User: The target is phosphoglycolate phosphatase from Xanthomonas.

Target sequence: MRRYDLVIFDFDGTLADSFPWFLDTINDVADAFGFRRFEPERLQEIRSLSARELMARSGIRWWRVPAVARRMRALMAAQIERIALFDGVAELLDALARDGVQLALVTSNSRDNVERVLGAELTARFRHIGCGAAVLGKRRKLRAARKACRVPATRALCVGDEIRDADAARKAGIAFAGVGWGYTLPAALQPHTPLPLLQHPADLWDLLGLPSPA

Starting minibinder: MSEEELRELKEMIERNLEEYLRELLEILSRLDRREVRRKVKEELKEAKASFRFFFEFYGDDFDDEDEIEKFKEFLKKSLKDFIRELYRKIRERR

This is the structural model for those sequences.
Amino acid sequence: MRRYDLVIFDFDGTLADSFPWFLDTINDVADAFGFRRFEPERLQEIRSLSARELMARSGIRWWRVPAVARRMRALMAAQIERIALFDGVAELLDALARDGVQLALVTSNSRDNVERVLGAELTARFRHIGCGAAVLGKRRKLRAARKACRVPATRALCVGDEIRDADAARKAGIAFAGVGWGYTLPAALQPHTPLPLLQHPADLWDLLGLPSPA
Amino acid sequence: MSEEELRELKEMIERNLEEYLRELLEILSRLDRREVRRKVKEELKEAKASFRFFFEFYGDDFDDEDEIEKFKEFLKKSLKDFIRELYRKIRERR
């Protein structure tokens, strides 16, 4: 018997390897909007911070954040061919769906970007896709995904790469598994979850109590 | 969220809105009457979006949805006060 019936994934930094694109893009946007550039030599420090700490450090005015987010999503759409899924993710999603695990996605990214990166076949594997800003906090999007999939909180797992994913899952009463390959450094993320970080997408099988596919 | 943390957050919002007003009025001072009207409409749309986007970063710091809803009323009042002051200042400069 598997441990969870539903897995709710974040997208950027969890399923999609979008961080190299982000690093190549964010500073042009910072210049255009007048907030502090990301310094590549401080990448380790930056990757240890929460989203709120990064916001504060960047000096971005919060009333500009929607425009910055729209600009970043539009730039990603224009360069979508640069965004690929992490190795092993497509196989994982396909195998989980075949095994009867429900899949949901919760992301601040646009639906169009998500669907273009996943492609039609993988997109169809998801029971629920919640895109766009978390207007009532990410915990609410997680609860909505769980309710749409009709799974009790004790049978749902959230998988993400940022501290705020862990915090949102905890507040939603949903277990959280952090990934070690995403945006947040493993050392910064691990203290926010009792579960060991996943080192590869295939590690999720053991966590679910499922035999690993070949 | 503690009462102290909530008070600090409200004060941060108020300071940011005062700063935003100052910056927006500076921009508007360089525009003609038709451009001012267009720019104000754009900025008010962005301000409303910013209040919705606020919970992207702070929504999970609140203990429950009732606390969030009370804070939303504070934000609505703050936006109304911002709009009132913006139009008052535009009228004064004409």

Expert: All structures and effects described here are computed by a prediction model rather than measured.

User: What does Asp60Glu do in the binder's second helix?

Expert: It is expected to enhance affinity and becomes the reference. Asp60 forms a salt bridge with target Arg139, whereas Glu60 packs against target Gly137, Lys138 and Arg139 and hydrogen-bonds to the backbone of the latter two. The extra methylene probably brings the carboxylate within reach of this loop and helix start.

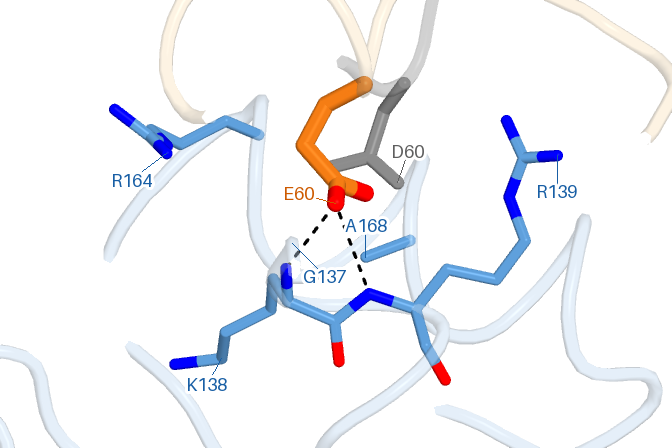
Asp60Glu, with the old side chain gray, the new one orange, and target residues including Gly137, Lys138 and Arg139 blue. These views use one predicted model apiece and draw its polar contacts as dashes; the discussion ignores those that don't recur across predictions.

User: What about Glu56Tyr/Asp64Thr?

Expert: Predicted affinity rises, making this the reference. In helix 2, Glu56 lies against target Leu136; Tyr56 instead meets target Ser108 and Arg164, hydrogen-bonding to the arginine. Loop residue 64 goes from no steady contact to grazing target Arg139. Tyrosine's ring and hydroxyl suit an arginine neighbor, but neither substitution is tested alone.

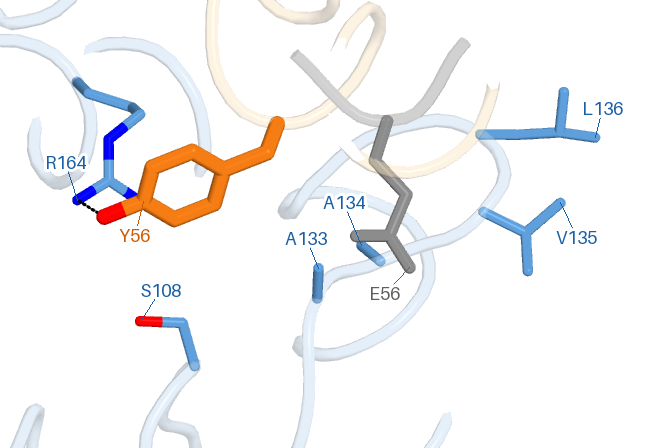
Glu56Tyr near target Ser108, Leu136 and Arg164.

User: And Glu23Ile/Phe57Met?

Expert: The pair is expected to reduce affinity sharply, so the reference stays. In helix 1, Ile23 trades salt bridges with target Arg61 and Arg64 for packing on target Trp63. Met57 keeps phenylalanine's contacts with target Ala51 and Met55. Either the lost charge or the lost ring could be responsible.

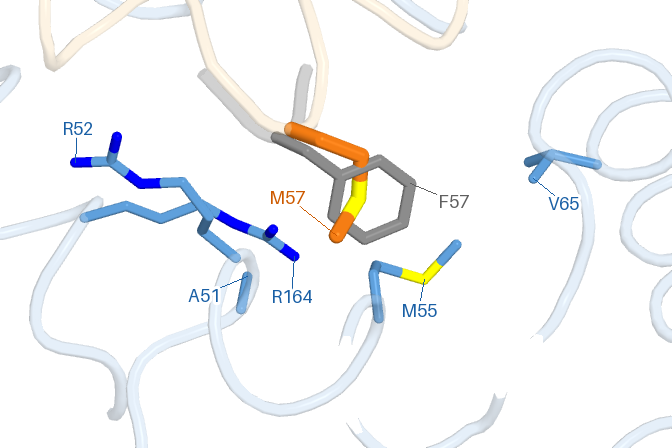
Phe57Met beside target Ala51, Arg52 and Met55.

User: How does Tyr20Asn fare?

Expert: Affinity is predicted to fall, and it is dropped. Both side chains touch target Trp63 from helix 1, but small, polar asparagine presumably covers the indole less well than an aromatic ring.

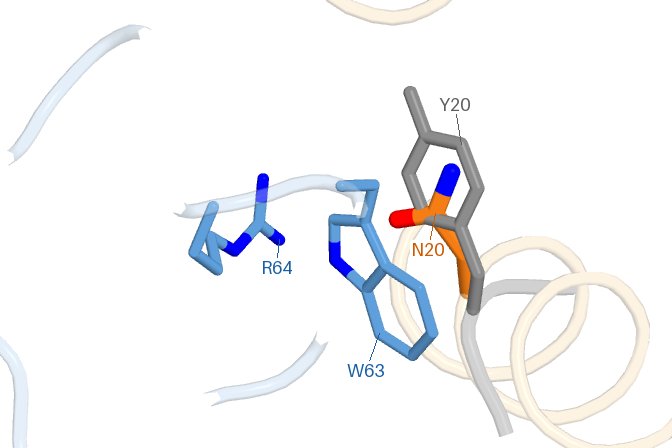
Tyr20Asn beside target Trp63 and Arg64.

User: What happens with Glu60Lys/Asp61Gln?

Expert: A large loss of affinity is expected, and the pair is rejected. In the reference, Glu60 and Asp61 form salt bridges with target Arg139 and Arg52, respectively. The variant cannot be placed reliably, so its contacts are unknown, but removing two acids and adding lysine plausibly clashes with this basic surface.

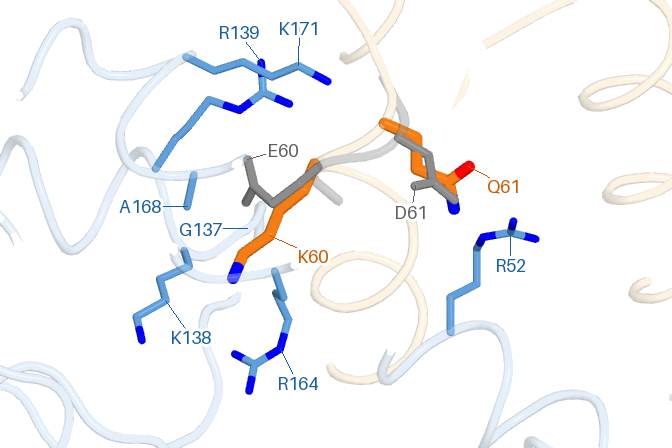
Glu60Lys/Asp61Gln laid onto the earlier design's pose, near target Arg52, Lys138 and Arg139.

User: And Ile13Val/Phe54Ile?

Expert: Together they are expected to enhance affinity, giving a new reference. Both shrink side chains facing target Trp62: Val13 in helix 1 now only skims it, while Ile54 in helix 2 stays against it. Binder Glu19 and Glu23 gain packing on target Trp63, perhaps through slight resettling, though the contacts leave the cause unclear.

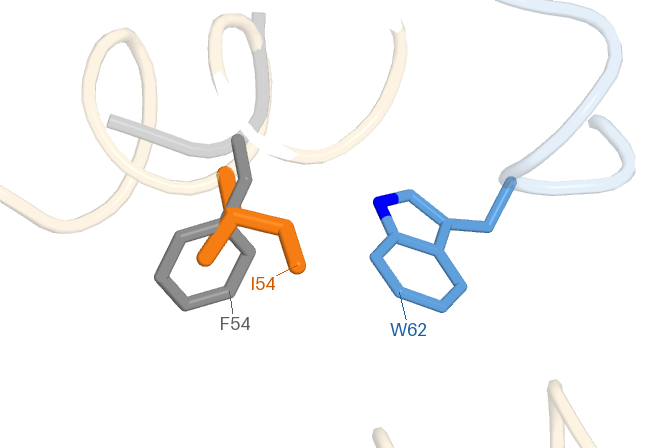
Phe54Ile next to target Trp62.

User: What does Glu65Asp/Ile68His do in helix 3?

Expert: Predicted affinity is essentially unchanged, and the reference stands. Asp65 keeps a salt bridge with target Arg143 and swaps target Arg140 for Arg139. His68 gives up packing on target Leu136 for a hydrogen bond to Arg140. This arginine cluster seems to accept several arrangements.

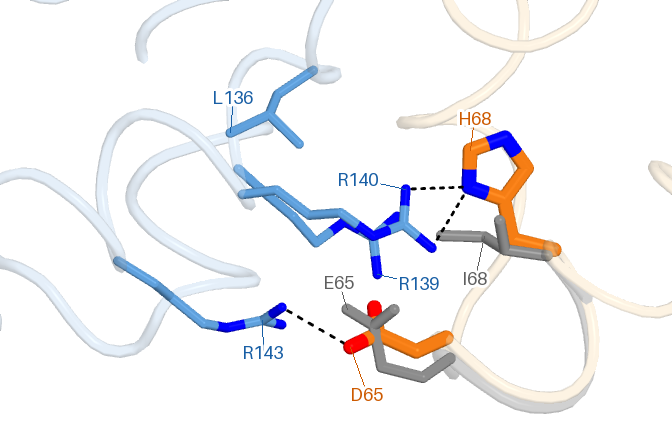
Glu65Asp/Ile68His with target Leu136, Arg139, Arg140 and Arg143.

User: And Phe51Asp/Ile68His?

Expert: This is expected to reduce affinity greatly and is discarded. Phe51 in helix 2 packs on target Trp62, which Asp51 hardly reaches, and His68 only brushes target Val135, Leu136 and Arg140. Since His68 is tolerated in the previous round, suspicion falls on replacing a hydrophobic ring with a charge.

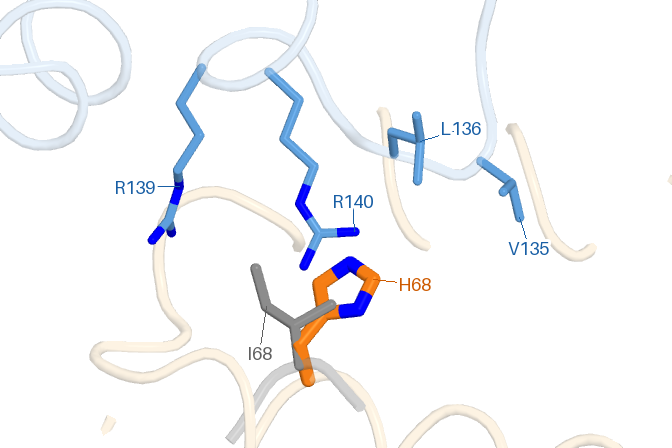
Ile68His near target Val135, Leu136 and Arg140.

User: What about Arg52Asn/Glu60Trp?

Expert: Modelled affinity drops steeply, so the reference holds. Binder residue 52, in helix 2, keeps target Val135 but loses Ala133. Trp60 rests on target Arg52, abandoning glutamate's salt bridge and hydrogen bonds around target Lys138 and Arg139. Losing that network is the likelier cause.

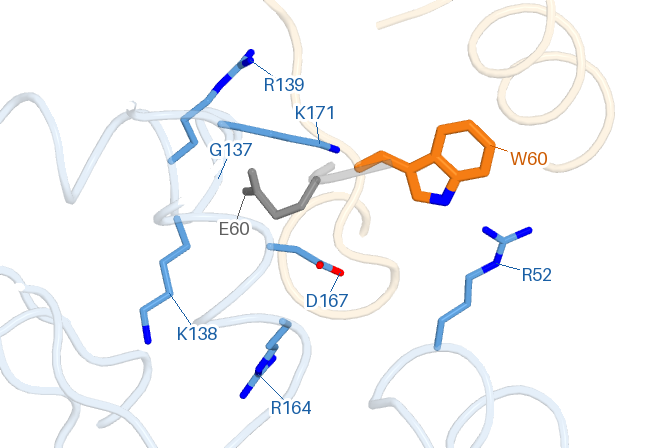
Glu60Trp with target Arg52, Lys138 and Arg139.

User: How about Asn16Trp/Ser50Met?

Expert: No real change in affinity is expected, and neither is kept. Trp16 in helix 1 retains target Trp62 but loses Trp63, while Met50 in helix 2 retains Trp62 and exchanges target Pro66 for Trp63. The added bulk apparently just redistributes the packing.

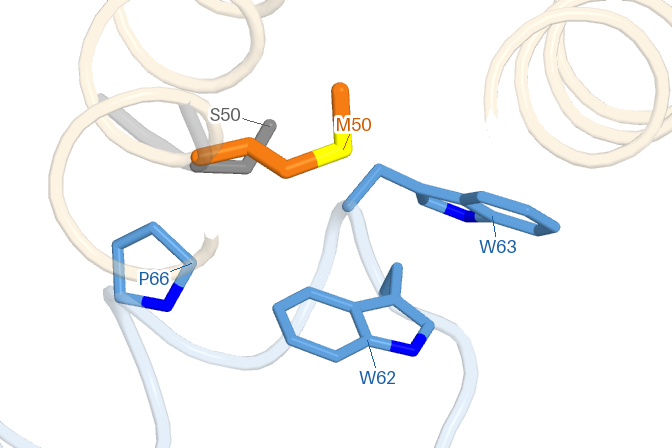
Ser50Met beside target Trp62, Trp63 and Pro66.

User: And Asp63Glu?

Expert: Predicted affinity holds level, so Asp63 stays. Either acid forms a salt bridge from the binder's loop to target Lys171, suggesting that length matters little here.

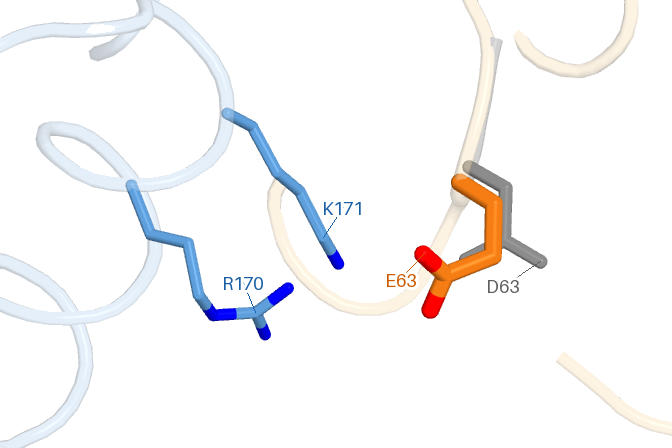
Asp63Glu near target Arg170 and Lys171.

User: What does Glu19Gln/Glu46Lys do?

Expert: It is expected to reduce affinity substantially and is rejected. Gln19 still lies on target Trp63 but loses the salt bridge to target Arg61. In helix 2, Lys46 loses the bridge to target Arg70 and only grazes Trp63 and Pro66. Both changes remove acids facing arginines, so either might contribute.

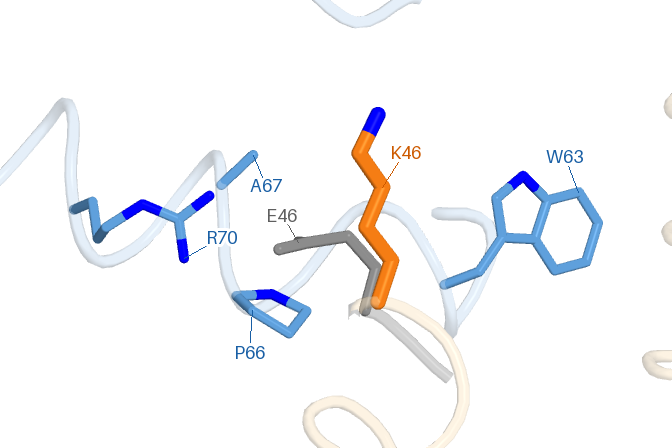
Glu46Lys near target Trp63, Pro66 and Arg70.

User: And Ser50Lys/Tyr58Ala?

Expert: Predicted affinity falls a long way, leaving the reference in place. Ser50 sits against target Trp62 and Pro66, and Tyr58, also in helix 2, against target Arg52. The variant has no trustworthy pose; a charge in a hydrophobic patch and a missing ring are both plausible causes.

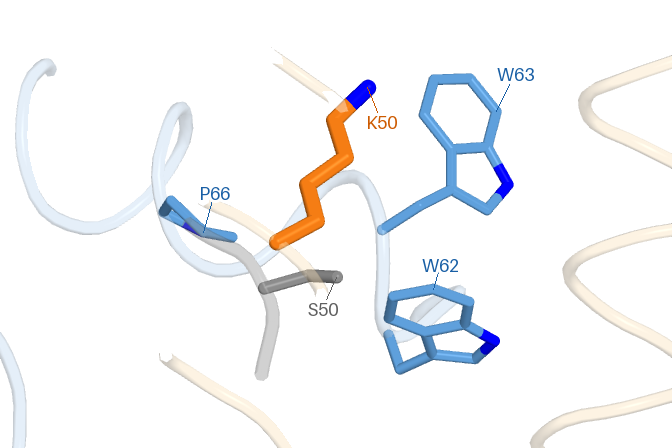
Ser50Lys with target Trp62, Trp63 and Pro66.

User: What about Arg52Leu/Asp61Gly?

Expert: Affinity is expected to stay similar, and the pair is not adopted. Leu52 only brushes target Ala134 and Val135, where arginine packs on Ala133 and Val135. Gly61 loses the salt bridge to target Arg52 but also removes a like charge near target Asp167, which may compensate.

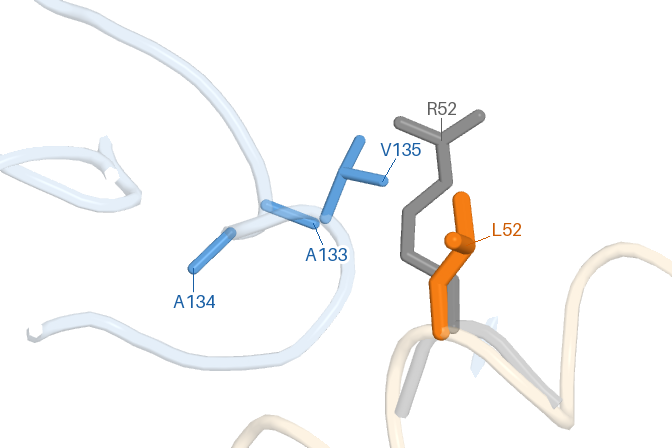
Arg52Leu beside target Ala133, Ala134 and Val135.

User: How does Glu19Asp/Ser50Thr compare?

Expert: It comes out about even in predicted affinity, so the reference remains. Asp19 keeps target Trp63 but loses the bridge to target Arg61. Thr50 hydrogen-bonds to target Trp62's backbone and packs on both tryptophans. Either that bridge is dispensable or threonine offsets its loss.

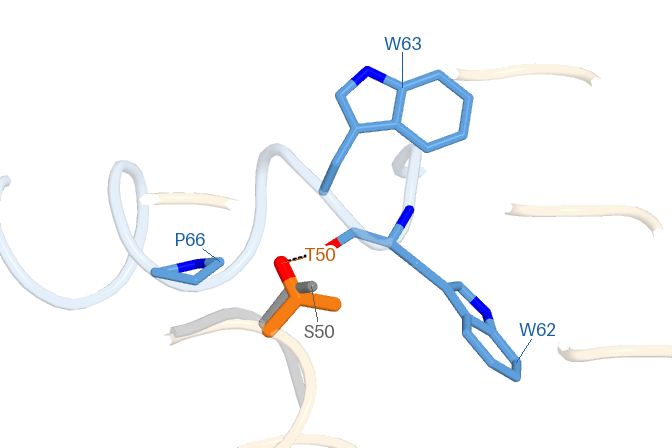
Glu19Asp's partner substitution, Ser50Thr, beside target Trp62, Trp63 and Pro66.

User: And Glu46Arg?

Expert: This is expected to reduce affinity severely and is dropped. The salt bridge to target Arg70 gives way to two positive charges close together. This substitution isolates position 46, and suggests that charge reversal there also explains much of the Glu19Gln/Glu46Lys result.

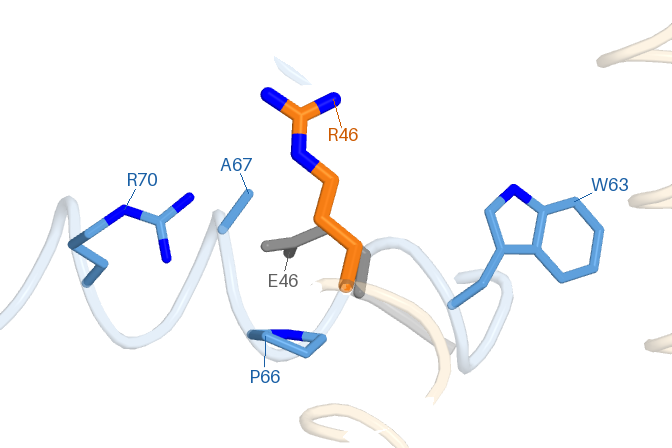
Glu46Arg near target Pro66, Ala67 and Arg70.

User: What happens with Tyr20Trp/Gly59Pro?

Expert: Much weaker binding is predicted, and neither is kept. In the reference, Tyr20 packs on target Trp63 and Gly59's backbone hydrogen-bonds to target Arg139. No reliable pose emerges for the variant. Proline may distort the end of helix 2, though the bulkier tryptophan could also interfere.

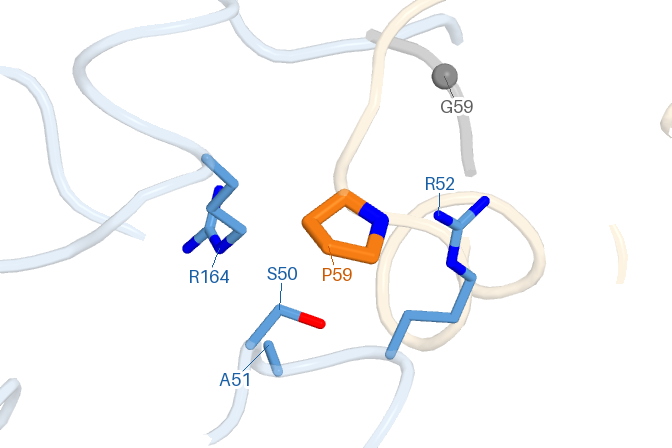
Gly59Pro laid onto the earlier design's pose, near target Ala51, Arg52 and Arg164.

User: And Phe51Met/Glu69Met?

Expert: Expected affinity barely moves, so the reference is retained. Met51 still packs on target Trp62, consistent with that position needing hydrophobicity more than a ring. In helix 3, Met69 gives up a salt bridge to target Arg140 and just skims target Leu136.

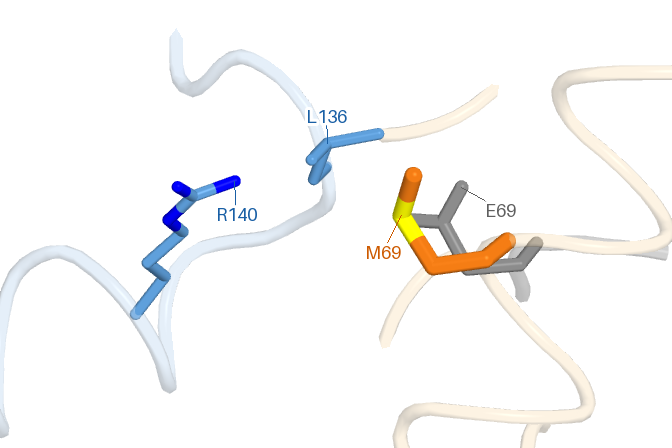
Glu69Met near target Leu136 and Arg140.

User: Which design is best overall?

Expert: The round-six reference, carrying Ile13Val/Phe54Ile/Glu56Tyr/Asp60Glu/Asp64Thr. Its interface is confidently modelled, and its predicted affinity is far above the starting design's.

Final sequence: MSEEELRELKEMVERNLEEYLRELLEILSRLDRREVRRKVKEELKEAKASFRFIFYFYGEDFDTEDEIEKFKEFLKKSLKDFIRELYRKIRERR

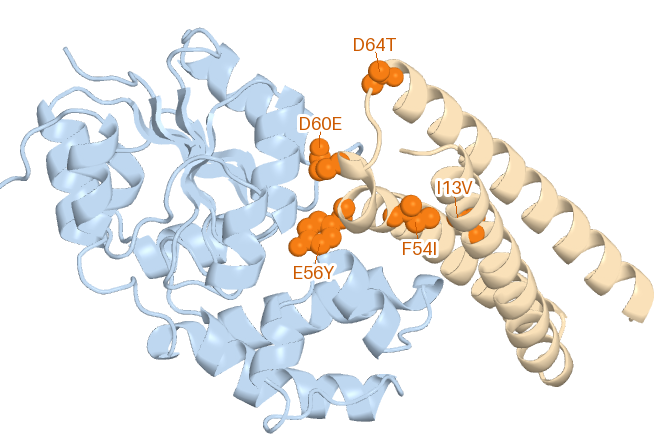
The final complex, with the target pale blue, the binder pale orange and side chains that differ from the start as orange spheres.

User: What does this target want from a binder?

Expert: The predictions favor hydrophobic cover for its exposed tryptophans and acids facing its basic residues. Binder Tyr20 suits target Trp63, while phenylalanine or methionine at 51 and isoleucine at 54 suit target Trp62. Glu46 facing target Arg70 and Glu60 at target Lys138 and Arg139 are the best-supported acids. Paired substitutions also support keeping Glu23, Tyr56, Phe57, Tyr58 and Gly59, with less certainty about each.

The predictions argue against a positive charge at binder position 46 and a small polar residue at 20, and more tentatively against lysine or tryptophan at 60, lysine at 50, aspartate at 51 and proline at 59. Positions 16, 63, 65, 68 and 69 appear more forgiving.